The target is the phage-like element PBSX protein XkdM from Eubacteriales, possibly one domain of it: MSQVGNKQFNGKKGKCWINDKRYMNVFNLTVTITNNYEEILDPRDDHYGKVQIPNGYSIEGSLTLRRDGSEIDFLKELADATKNNLIPEISIVAKMERNDGSKAVRYRYDEVTFDSYDLQKFEQDSAVTELELSFKAATFEEI

The starting binder, a nanobody numbered sequentially along the chain shown and the first incumbent, is: QVQLQESGGGLVQPGGSLRLSCAASGTISSLNFMGWYRQAPGKERELVASIYPGDWTDYAESVEGRFTISRDNVKNTLYLQMNSLKPEDTAMYYCRDIKSNSWGQGTQVTVSS

Predicted starting complex, target first:
């Protein structure tokens, strides 16, 4: 194993927690931060160009896990919240580390929501072995 | 509002052991998302050990195999067993309730020959 490979972050060593007391066997996770900017006319007297000003940010992510039965109770919790027009209180913690363990990065994402989720999915001619979930979060914090 | 009080720090020789305690009070329902952090003079505060829901534990590489985080939900107490202490472990140690972002005042650990 090369020294360069030892310093790379390893996606297979990622770990993910969901605040409802589950360790999920996650093998794909992506969290994207998008900064929002607003263009306004330059307020200086002799300038007619536009400038960018900050207008918040958004957090979107996706995760993929193997179906091993543990997801059933989670999906039921989401479905119950949907039926009652509620947003469940959910946090996600994700850890990523280098192959040699020399560096780890951990973030907590709070007020996580799932805009859509596949409550039931099956195909007559093939097995469905993975569950992909897309989410948004309100805040993030390195822990 | 969670209130946290650390204890168990002190002066110890290299190779020695200490057990830190963090008593939790206030509006706490369980100790299921907690951590121990440390800060040496002139350095940033760093995570030493954490315990997550479902009893998953996580350790900094520098302490793995030497430190053990645990909890007692009957006593509302979080522990850090520190074995094989080194001078590099000298720091102020803090307990944190990660969910509420509440911190204790800290307890000093000094490892010197």
């Amino acid at each position: 194993m090369s020294q360069v490979g030892n310093k790379q972050f390893n996606g297979k060593k990622g770990k993910c927690w969901i605040n409802d007391k589950r360790y999920m066997n996650v093998f794909n996770l992506t969290v994207t931060i998008t900064n929002n900017y607003e263009e306004i006319l330059d307020p200086r007297d002799d300038h007619y160009g536009k400038v960018q000003i900050p207008n918040g940010y958004s957090i979107e992510g996706s995760l993929t896990l193997r179906r091993d039965g543990s997801e059933i109770d989670f999906l039921k919790e989401l479905a119950d919240a949907t039926k009652n027009n509620l947003i469940p209180e959910i946090s996600i913690v994700a850890k990523m580390e280098r192959n040699d363990g020399s560096k780890a990065v951990r973030y907590r994402y709070d007020e996580v929501t799932f805009d859509s989720y596949d409550l039931q999915k099956f195909e007559q001619d093939s097995a469905v072995t993975e569950l992909e979930l897309s989410f948004k979060a309100a805040t993030f914090e390195e822990i | 509002q969670v209130q946290l009080q650390e204890s168990g720090g002190g002066l110890v020789q290299p190779g020695g052991s200490l057990r830190l305690s963090c008593a939790a009070s206030g509006t706490i329902s369980s100790l299921n998302f907690m951590g121990w952090y440390r800060q040496a003079p002139g350095k940033e505060r760093e995570l030493v050990a954490s315990i997550y829901p479902g009893d998953w534990t996580d350790y900094a590489e520098s302490v793995e195999g030497r430190f053990t985080i645990s909890r007692d939900n009957v006593k509302n107490t979080l522990y850090l067993q520190m074995n094989s202490l080194k001078p590099e472990d000298t720091a102020m140690y803090y307990c944190r309730d990660i969910k509420s972002n509440s911190w204790g005042q800290g307890t000093q650990v000094t490892v010197s020959s």

Nothing here was measured in a binding experiment: every structure, contact and outcome is a computed prediction.

## Candidate 1: positions 52, 96 and 98

Y52→F, R96→A and I98→D were combined, and the set was predicted to be damaging, so the incumbent stayed. In the incumbent, Y52 (CDR2) lay against target W17. In CDR3, R96 formed a salt bridge with target E141 despite sitting near the like-charged R108, and I98 made a backbone hydrogen bond to R108. The new contacts could not be modelled reliably. One likely reason is that aspartate put a charge where isoleucine had been greasy.

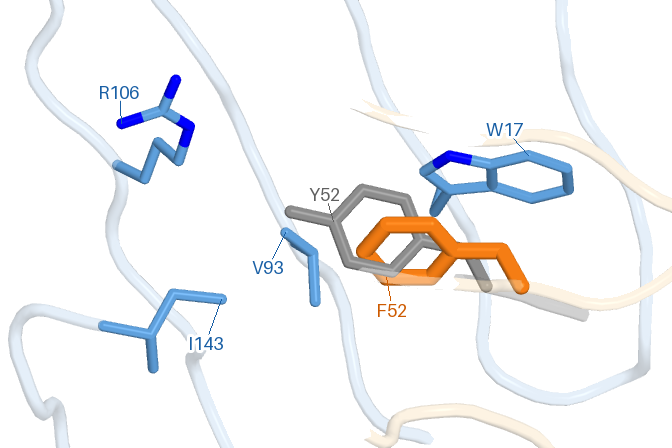
Close-up of Y52→F laid onto the earlier pose, with the old side chain gray, the new one orange and target residues W17, V93, R106 and I143 blue. Each close-up shows one of several predicted models, with close polar atoms joined by dashes; the text counts only contacts that most of the models share.

## Candidate 2: positions 33, 52 and 98

F33→L, Y52→A and I98→T together were expected to give a weaker binder, and none was kept. F33 (CDR1) had rested on target V93, Y52 on W17, and I98 had bonded to R108 through its backbone. No dependable placement emerged for the replacements. Leucine and alanine both lack an aromatic ring, which probably left less surface to cover V93 and W17.

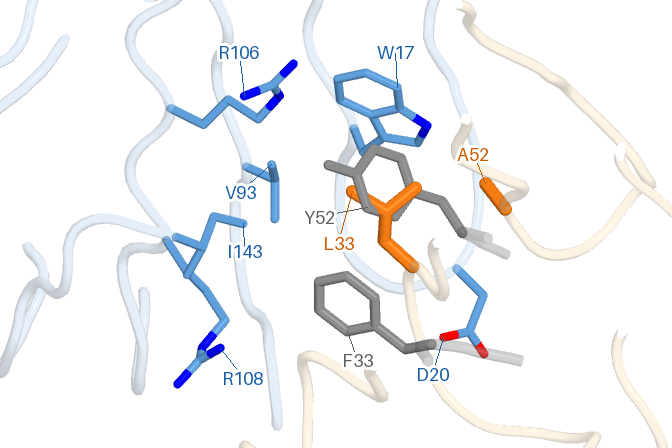
Close-up of F33→L and Y52→A with target residues W17, D20, V93, R106, R108 and I143.

## Candidate 3: positions 52, 54 and 59

This candidate carried three CDR2 replacements, Y52→F, G54→L and Y59→L, for a predicted loss; the incumbent was unchanged. Y52 had covered W17, Y59 had only grazed target R106, and G54 had no lasting contact. Where the new side chains would settle was unclear. Both tyrosine changes removed a polar hydroxyl, which may have mattered, but the contacts do not explain what leucine did at 54.

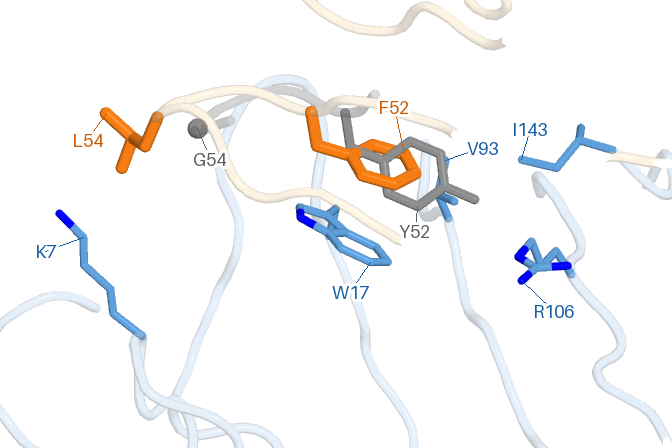
Close-up of Y52→F and G54→L with target residues K7, W17, V93, R106 and I143.

## Candidate 4: positions 96, 98 and 101

R96→Y, I98→T and N101→R, all in CDR3, were predicted to be harmful as a set, and the incumbent stood. R96 had paired with target E141, I98 had held R108 by a backbone hydrogen bond, and N101 had made slight contact with E141. The model could not place the new trio with confidence. Arginine at 101 might have been expected to suit the negative E141, so the contacts alone do not account for this result.

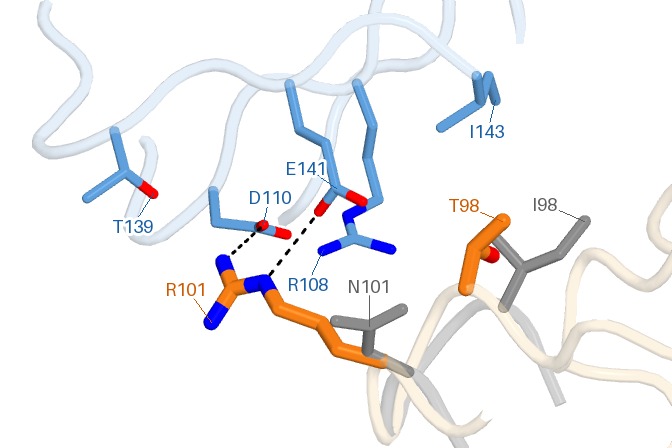
Close-up of I98→T and N101→R with target residues R108, D110, T139, E141 and I143.

## Candidate 5: positions 52, 53 and 98

Y52→R, P53→S and I98→M came together and were predicted to be damaging; the incumbent held its place. Y52 had faced W17, its CDR2 neighbor P53 had leaned on target K21, and I98 had reached R108 through its backbone. The replacements' contacts remained unresolved. Arginine gave up the aromatic ring that tyrosine had offered W17, a plausible contributor, though the three effects cannot be separated.

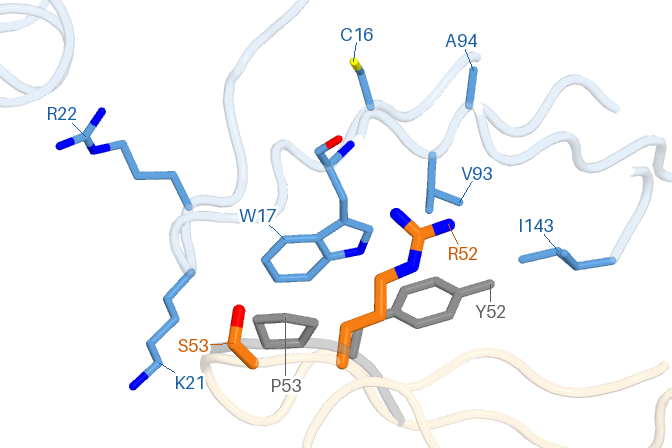
Close-up of P53→S and Y52→R laid onto the earlier pose, with target residues C16, W17, K21, R22, V93, A94 and I143.

## Candidate 6: positions 52, 58 and 59

With Y52→I, D58→E and Y59→W, all in CDR2, the candidate was expected to be a weaker binder, so no replacement was carried forward. D58 had formed salt bridges with target K95 and R106, Y52 had covered W17, and Y59 had brushed R106. None of the new contacts could be trusted. Glutamate keeps aspartate's charge but is longer, so size as well as charge may matter at 58.

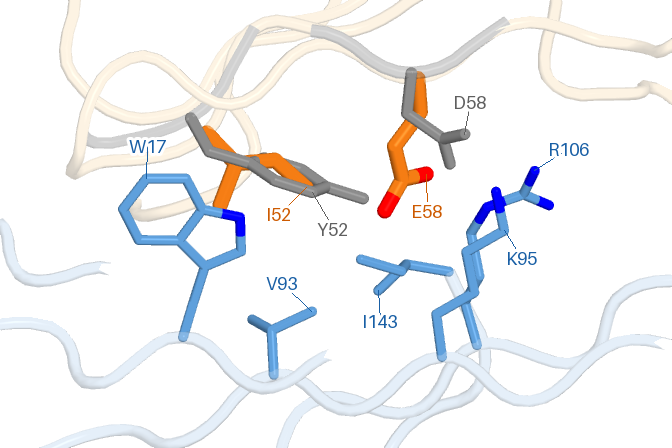
Close-up of D58→E and Y52→I laid onto the earlier pose, with target residues W17, V93, K95, R106 and I143.

## Candidate 7: positions 52, 54 and 59

Y52→H, G54→L and Y59→R were tried together: a predicted loss, with the incumbent retained. Before the change, Y52 sat on W17, Y59 lightly met R106, and G54 touched nothing consistently. Afterward, the binding arrangement was too uncertain to read. Arginine at 59 brought a positive charge toward the positive R106, a likely source of repulsion.

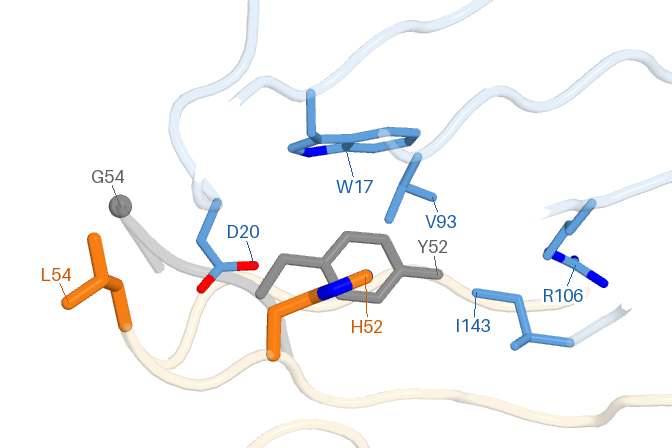
Close-up of Y52→H and G54→L with target residues W17, D20, V93, R106 and I143.

## Candidate 8: positions 32, 58 and 98

N32→L, D58→S and I98→T were predicted to be harmful in combination, and the incumbent remained. N32 (CDR1) had touched target K21 only lightly, whereas D58 had bridged K95 and R106, and I98's backbone had bonded to R108. The replacements yielded no reliable contacts. Serine has no charge with which to answer K95 and R106, which probably contributed.

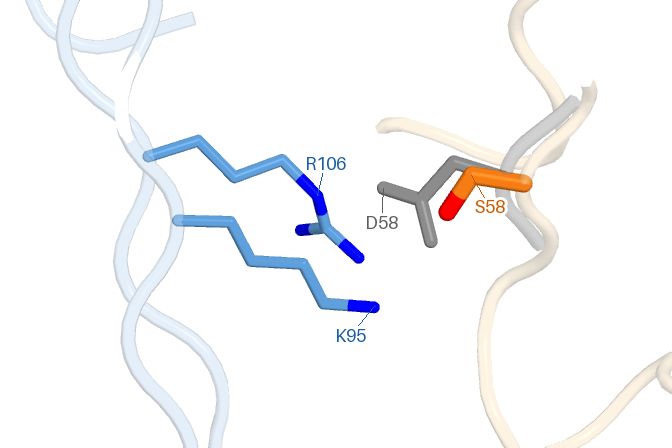
Close-up of D58→S laid onto the earlier pose, with target residues K95 and R106.

## Candidate 9: positions 32, 33 and 59

N32→Q, F33→R and Y59→F made up this candidate, which was expected to be a weaker binder; all three were dropped. F33 had been the main contact, resting on V93, while N32 and Y59 had only skimmed K21 and R106. The new interface could not be defined. Arginine probably suited V93 poorly, since it set a charge against a greasy side chain.

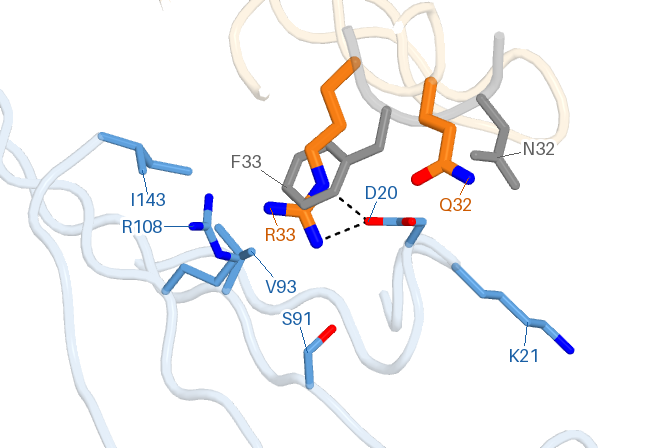
Close-up of F33→R and N32→Q with target residues D20, K21, S91, V93, R108 and I143.

## Candidate 10: positions 32, 53 and 98

N32→M, P53→S and I98→T together were predicted to be damaging, leaving the incumbent in place. N32 and P53 had both met K21, the first weakly, and I98 had made its backbone bond to R108. The model left the new contacts unsettled. Serine is smaller than proline and may have covered K21 less well, but no single replacement can be blamed.

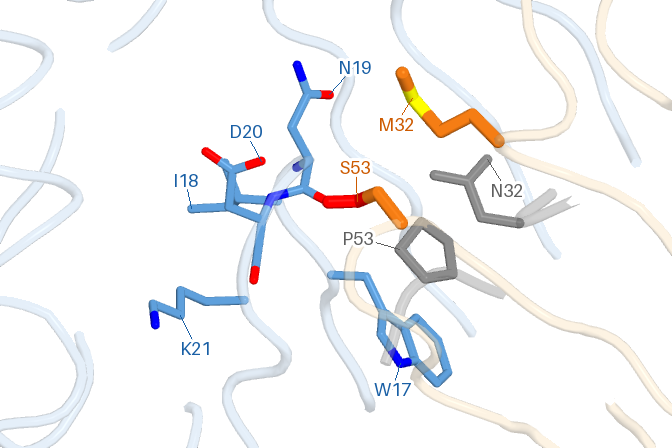
Close-up of P53→S and N32→M with target residues W17, I18, N19, D20 and K21.

## Candidate 11: positions 52, 54 and 101

Y52→F, G54→L and N101→R were joined here, for another predicted loss, and the incumbent did not change. Y52 had lain on W17, N101 had just reached E141, and G54 had made no stable contact. Nothing firm can be said about the new contacts. Phenylalanine keeps the ring but loses tyrosine's hydroxyl; whether that drove the result is not shown.

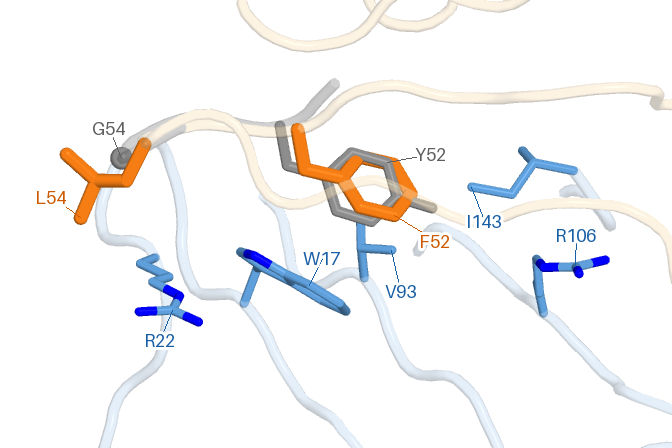
Close-up of Y52→F and G54→L with target residues W17, R22, V93, R106 and I143.

## Candidate 12: positions 54, 57 and 98

G54→E, T57→P and I98→L were predicted to be advantageous as a set, and all three were carried into a new incumbent. E54 met target R22, where glycine had lacked a steady partner, and also bonded to it through its backbone. L98 kept the backbone bond to R108 and added contact with I143. P57, like T57, had no lasting contact. The binder also shifted: P53 exchanged K21 for W17, D55 reached K15, and L47 (framework) left R106. Opposite charges at E54 and R22, and greasy contact between L98 and I143, plausibly helped, but credit cannot be divided.

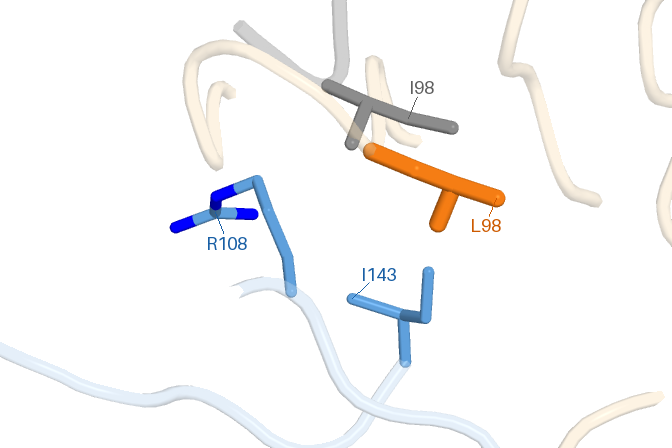
Close-up of I98→L with target residues R108 and I143.

## Candidate 13: positions 52, 54 and 58

Y52→F, E54→L and D58→K were set against the new incumbent and predicted to be strongly damaging; none was kept. Y52 had covered W17, E54 had met R22, and D58 had bridged K95 and R106 despite having the like-charged E97 nearby. The replacements' positions were not credible enough to interpret. Lysine reversed the charge facing K95 and R106, so repulsion is a likely contributor.

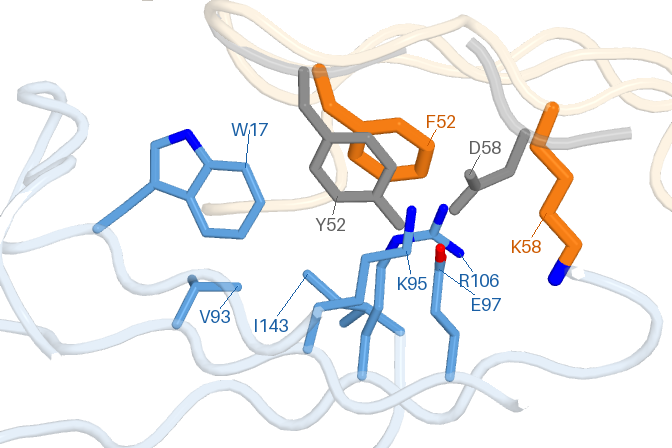
Close-up of D58→K and Y52→F with target residues W17, V93, K95, E97, R106 and I143.

## Candidate 14: positions 52, 55 and 96

Y52→T, D55→N and R96→K formed a candidate expected to be a much weaker binder, so the incumbent stood. D55 (CDR2) had formed salt bridges with K15, R22 and K95, Y52 had covered W17, and R96 had paired with E141 and hydrogen-bonded to the backbone of E142. Their replacements had no dependable contacts. Asparagine lacks aspartate's negative charge, which probably weakened the match to that positive cluster.

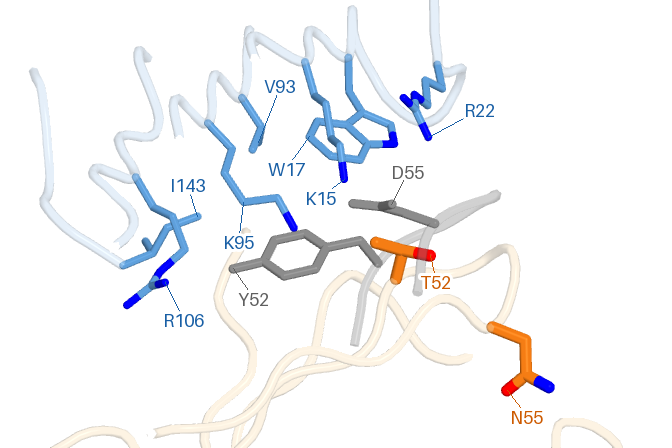
Close-up of Y52→T and D55→N laid onto the earlier pose, with target residues K15, W17, R22, V93, K95, R106 and I143.

## Candidate 15: positions 33, 54 and 96

F33→Y, E54→G and R96→K gave a large predicted gain together, and all three entered the new incumbent. F33 had touched W17, D20 and V93; Y33 met S91, V93 and R108. G54 lost the R22 contacts and merely skirted D20, while K96 gave up R96's links to E141 and E142. The pose moved again: L47 met R106 and I143, Y52 gained I143, P53 left W17, and D55 left K15. Tyrosine's mix of ring and hydroxyl may suit its mixed surroundings, but the gain belongs to the set.

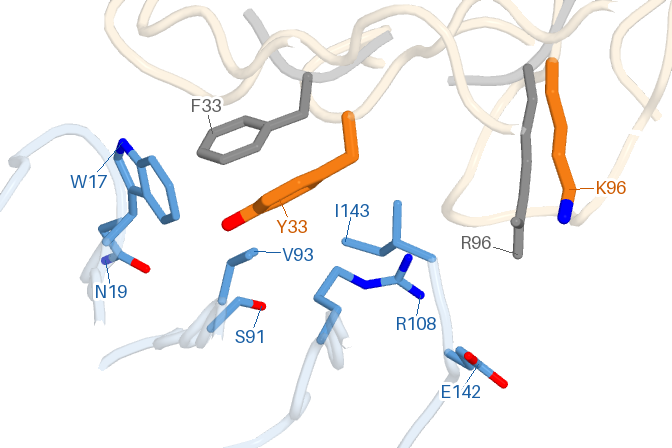
Close-up of F33→Y and R96→K with target residues W17, N19, S91, V93, R108, E142 and I143.

## Candidate 16: positions 33, 53 and 54

Y33→D, P53→R and G54→R were predicted to be severely harmful together, and the incumbent was kept. Y33 had spanned S91, V93 and R108, P53 had rested on N19 and D20, and G54 had only skirted D20. No convincing set of new contacts appeared. Aspartate might attract R108, but it lost the ring that had covered V93, a likely cost.

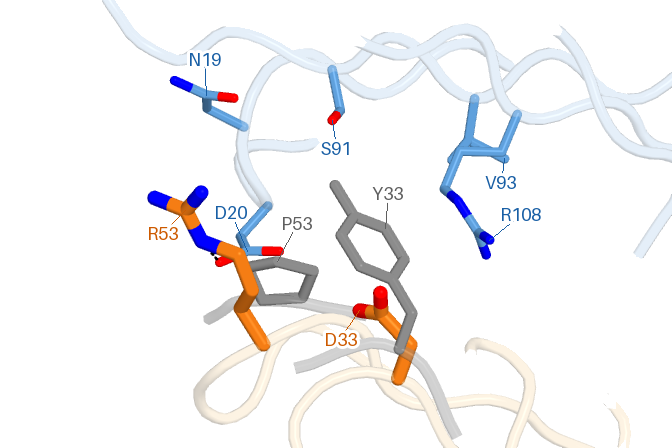
Close-up of Y33→D and P53→R with target residues N19, D20, S91, V93 and R108.

## Candidate 17: positions 56, 98 and 99

W56→F, L98→Y and K99→R brought a large predicted loss, and the incumbent stood. W56 (CDR2) had covered W17, K21 and R22 while its side chain hydrogen-bonded to the backbone of D20. L98 had met I143 and R108, and K99 (CDR3) had bridged D110 beside the like-charged R108. The altered contacts could not be established. Phenylalanine cannot replace tryptophan's side-chain hydrogen bond, a probable part of the loss.

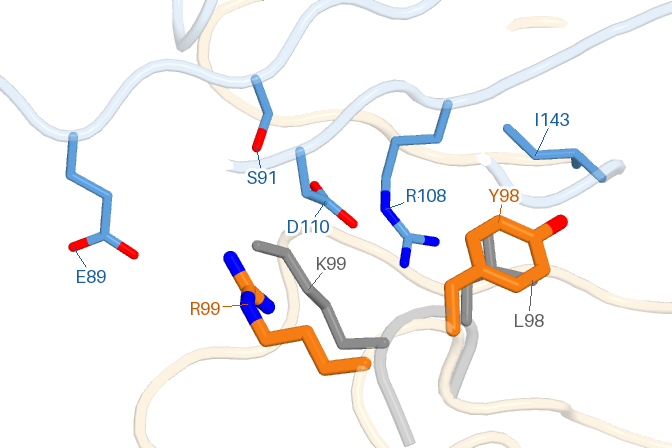
Close-up of K99→R and L98→Y laid onto the earlier pose, with target residues E89, S91, R108, D110 and I143.

## Candidate 18: positions 33, 52 and 58

Y33→F, Y52→W and D58→S were expected to make a much weaker binder, and none was adopted. Y33 had met S91, V93 and R108; Y52 had covered W17, V93 and I143; D58 had touched W17 and bridged K95 and R106. The model offered no reliable view of their replacements. Serine again removed the charge facing K95 and R106, probably an important loss, although the aromatic changes may have added to it.

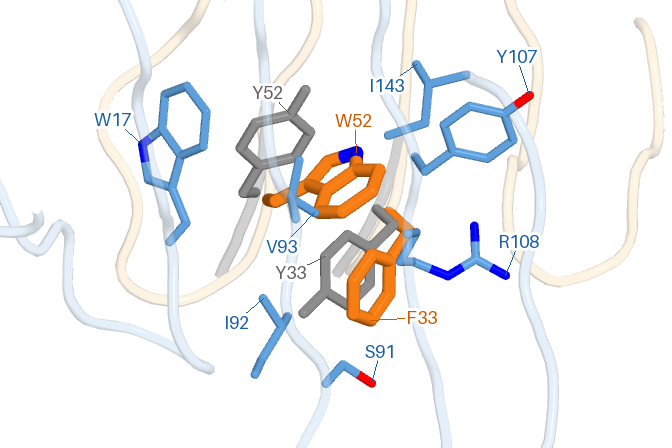
Close-up of Y52→W and Y33→F laid onto the earlier pose, with target residues W17, S91, I92, V93, Y107, R108 and I143.

## The final design

The last incumbent was the best overall, and differs from the start by F33→Y, T57→P, R96→K and I98→L. It is predicted to be a far stronger binder than the start, with moderate confidence in its modelled interface: QVQLQESGGGLVQPGGSLRLSCAASGTISSLNYMGWYRQAPGKERELVASIYPGDWPDYAESVEGRFTISRDNVKNTLYLQMNSLKPEDTAMYYCKDLKSNSWGQGTQVTVSS

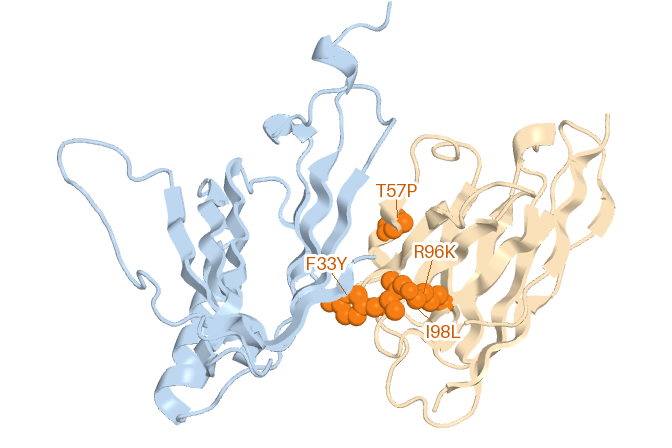
The whole final complex, with the target pale blue, the binder pale orange and the side chains that differ from the start shown as orange spheres.

## What this target wants from a binder

The predictions favor an aromatic center flanked by charge. At 52, tyrosine is preferred, facing W17, V93 and I143; every replacement tried there came in a losing set, even phenylalanine and tryptophan. Tyrosine at 33 is favored beside S91, V93 and R108, and tryptophan at 56 beside W17, K21 and R22.

Position 58 calls for a short negative side chain facing K95 and R106: glutamate, serine and lysine all appeared in losing sets. Aspartate at 55 and lysine at 99, which pairs with D110, also look worth keeping. Position 98 favors leucine, which can meet I143 while the backbone bonds to R108. Proline at 53 is the safer choice, since serine and arginine came only with losses.

Position 54 is less settled: glutamate and glycine each joined a winning set, while leucine and arginine did not. Lysine at 96 did too, but also appeared in a losing one. The designs to avoid are those that place positive charge near K95 and R106, or strip away the aromatic side chains over W17 and V93. Because replacements always came in threes, these remain patterns to test one at a time, not proven single effects.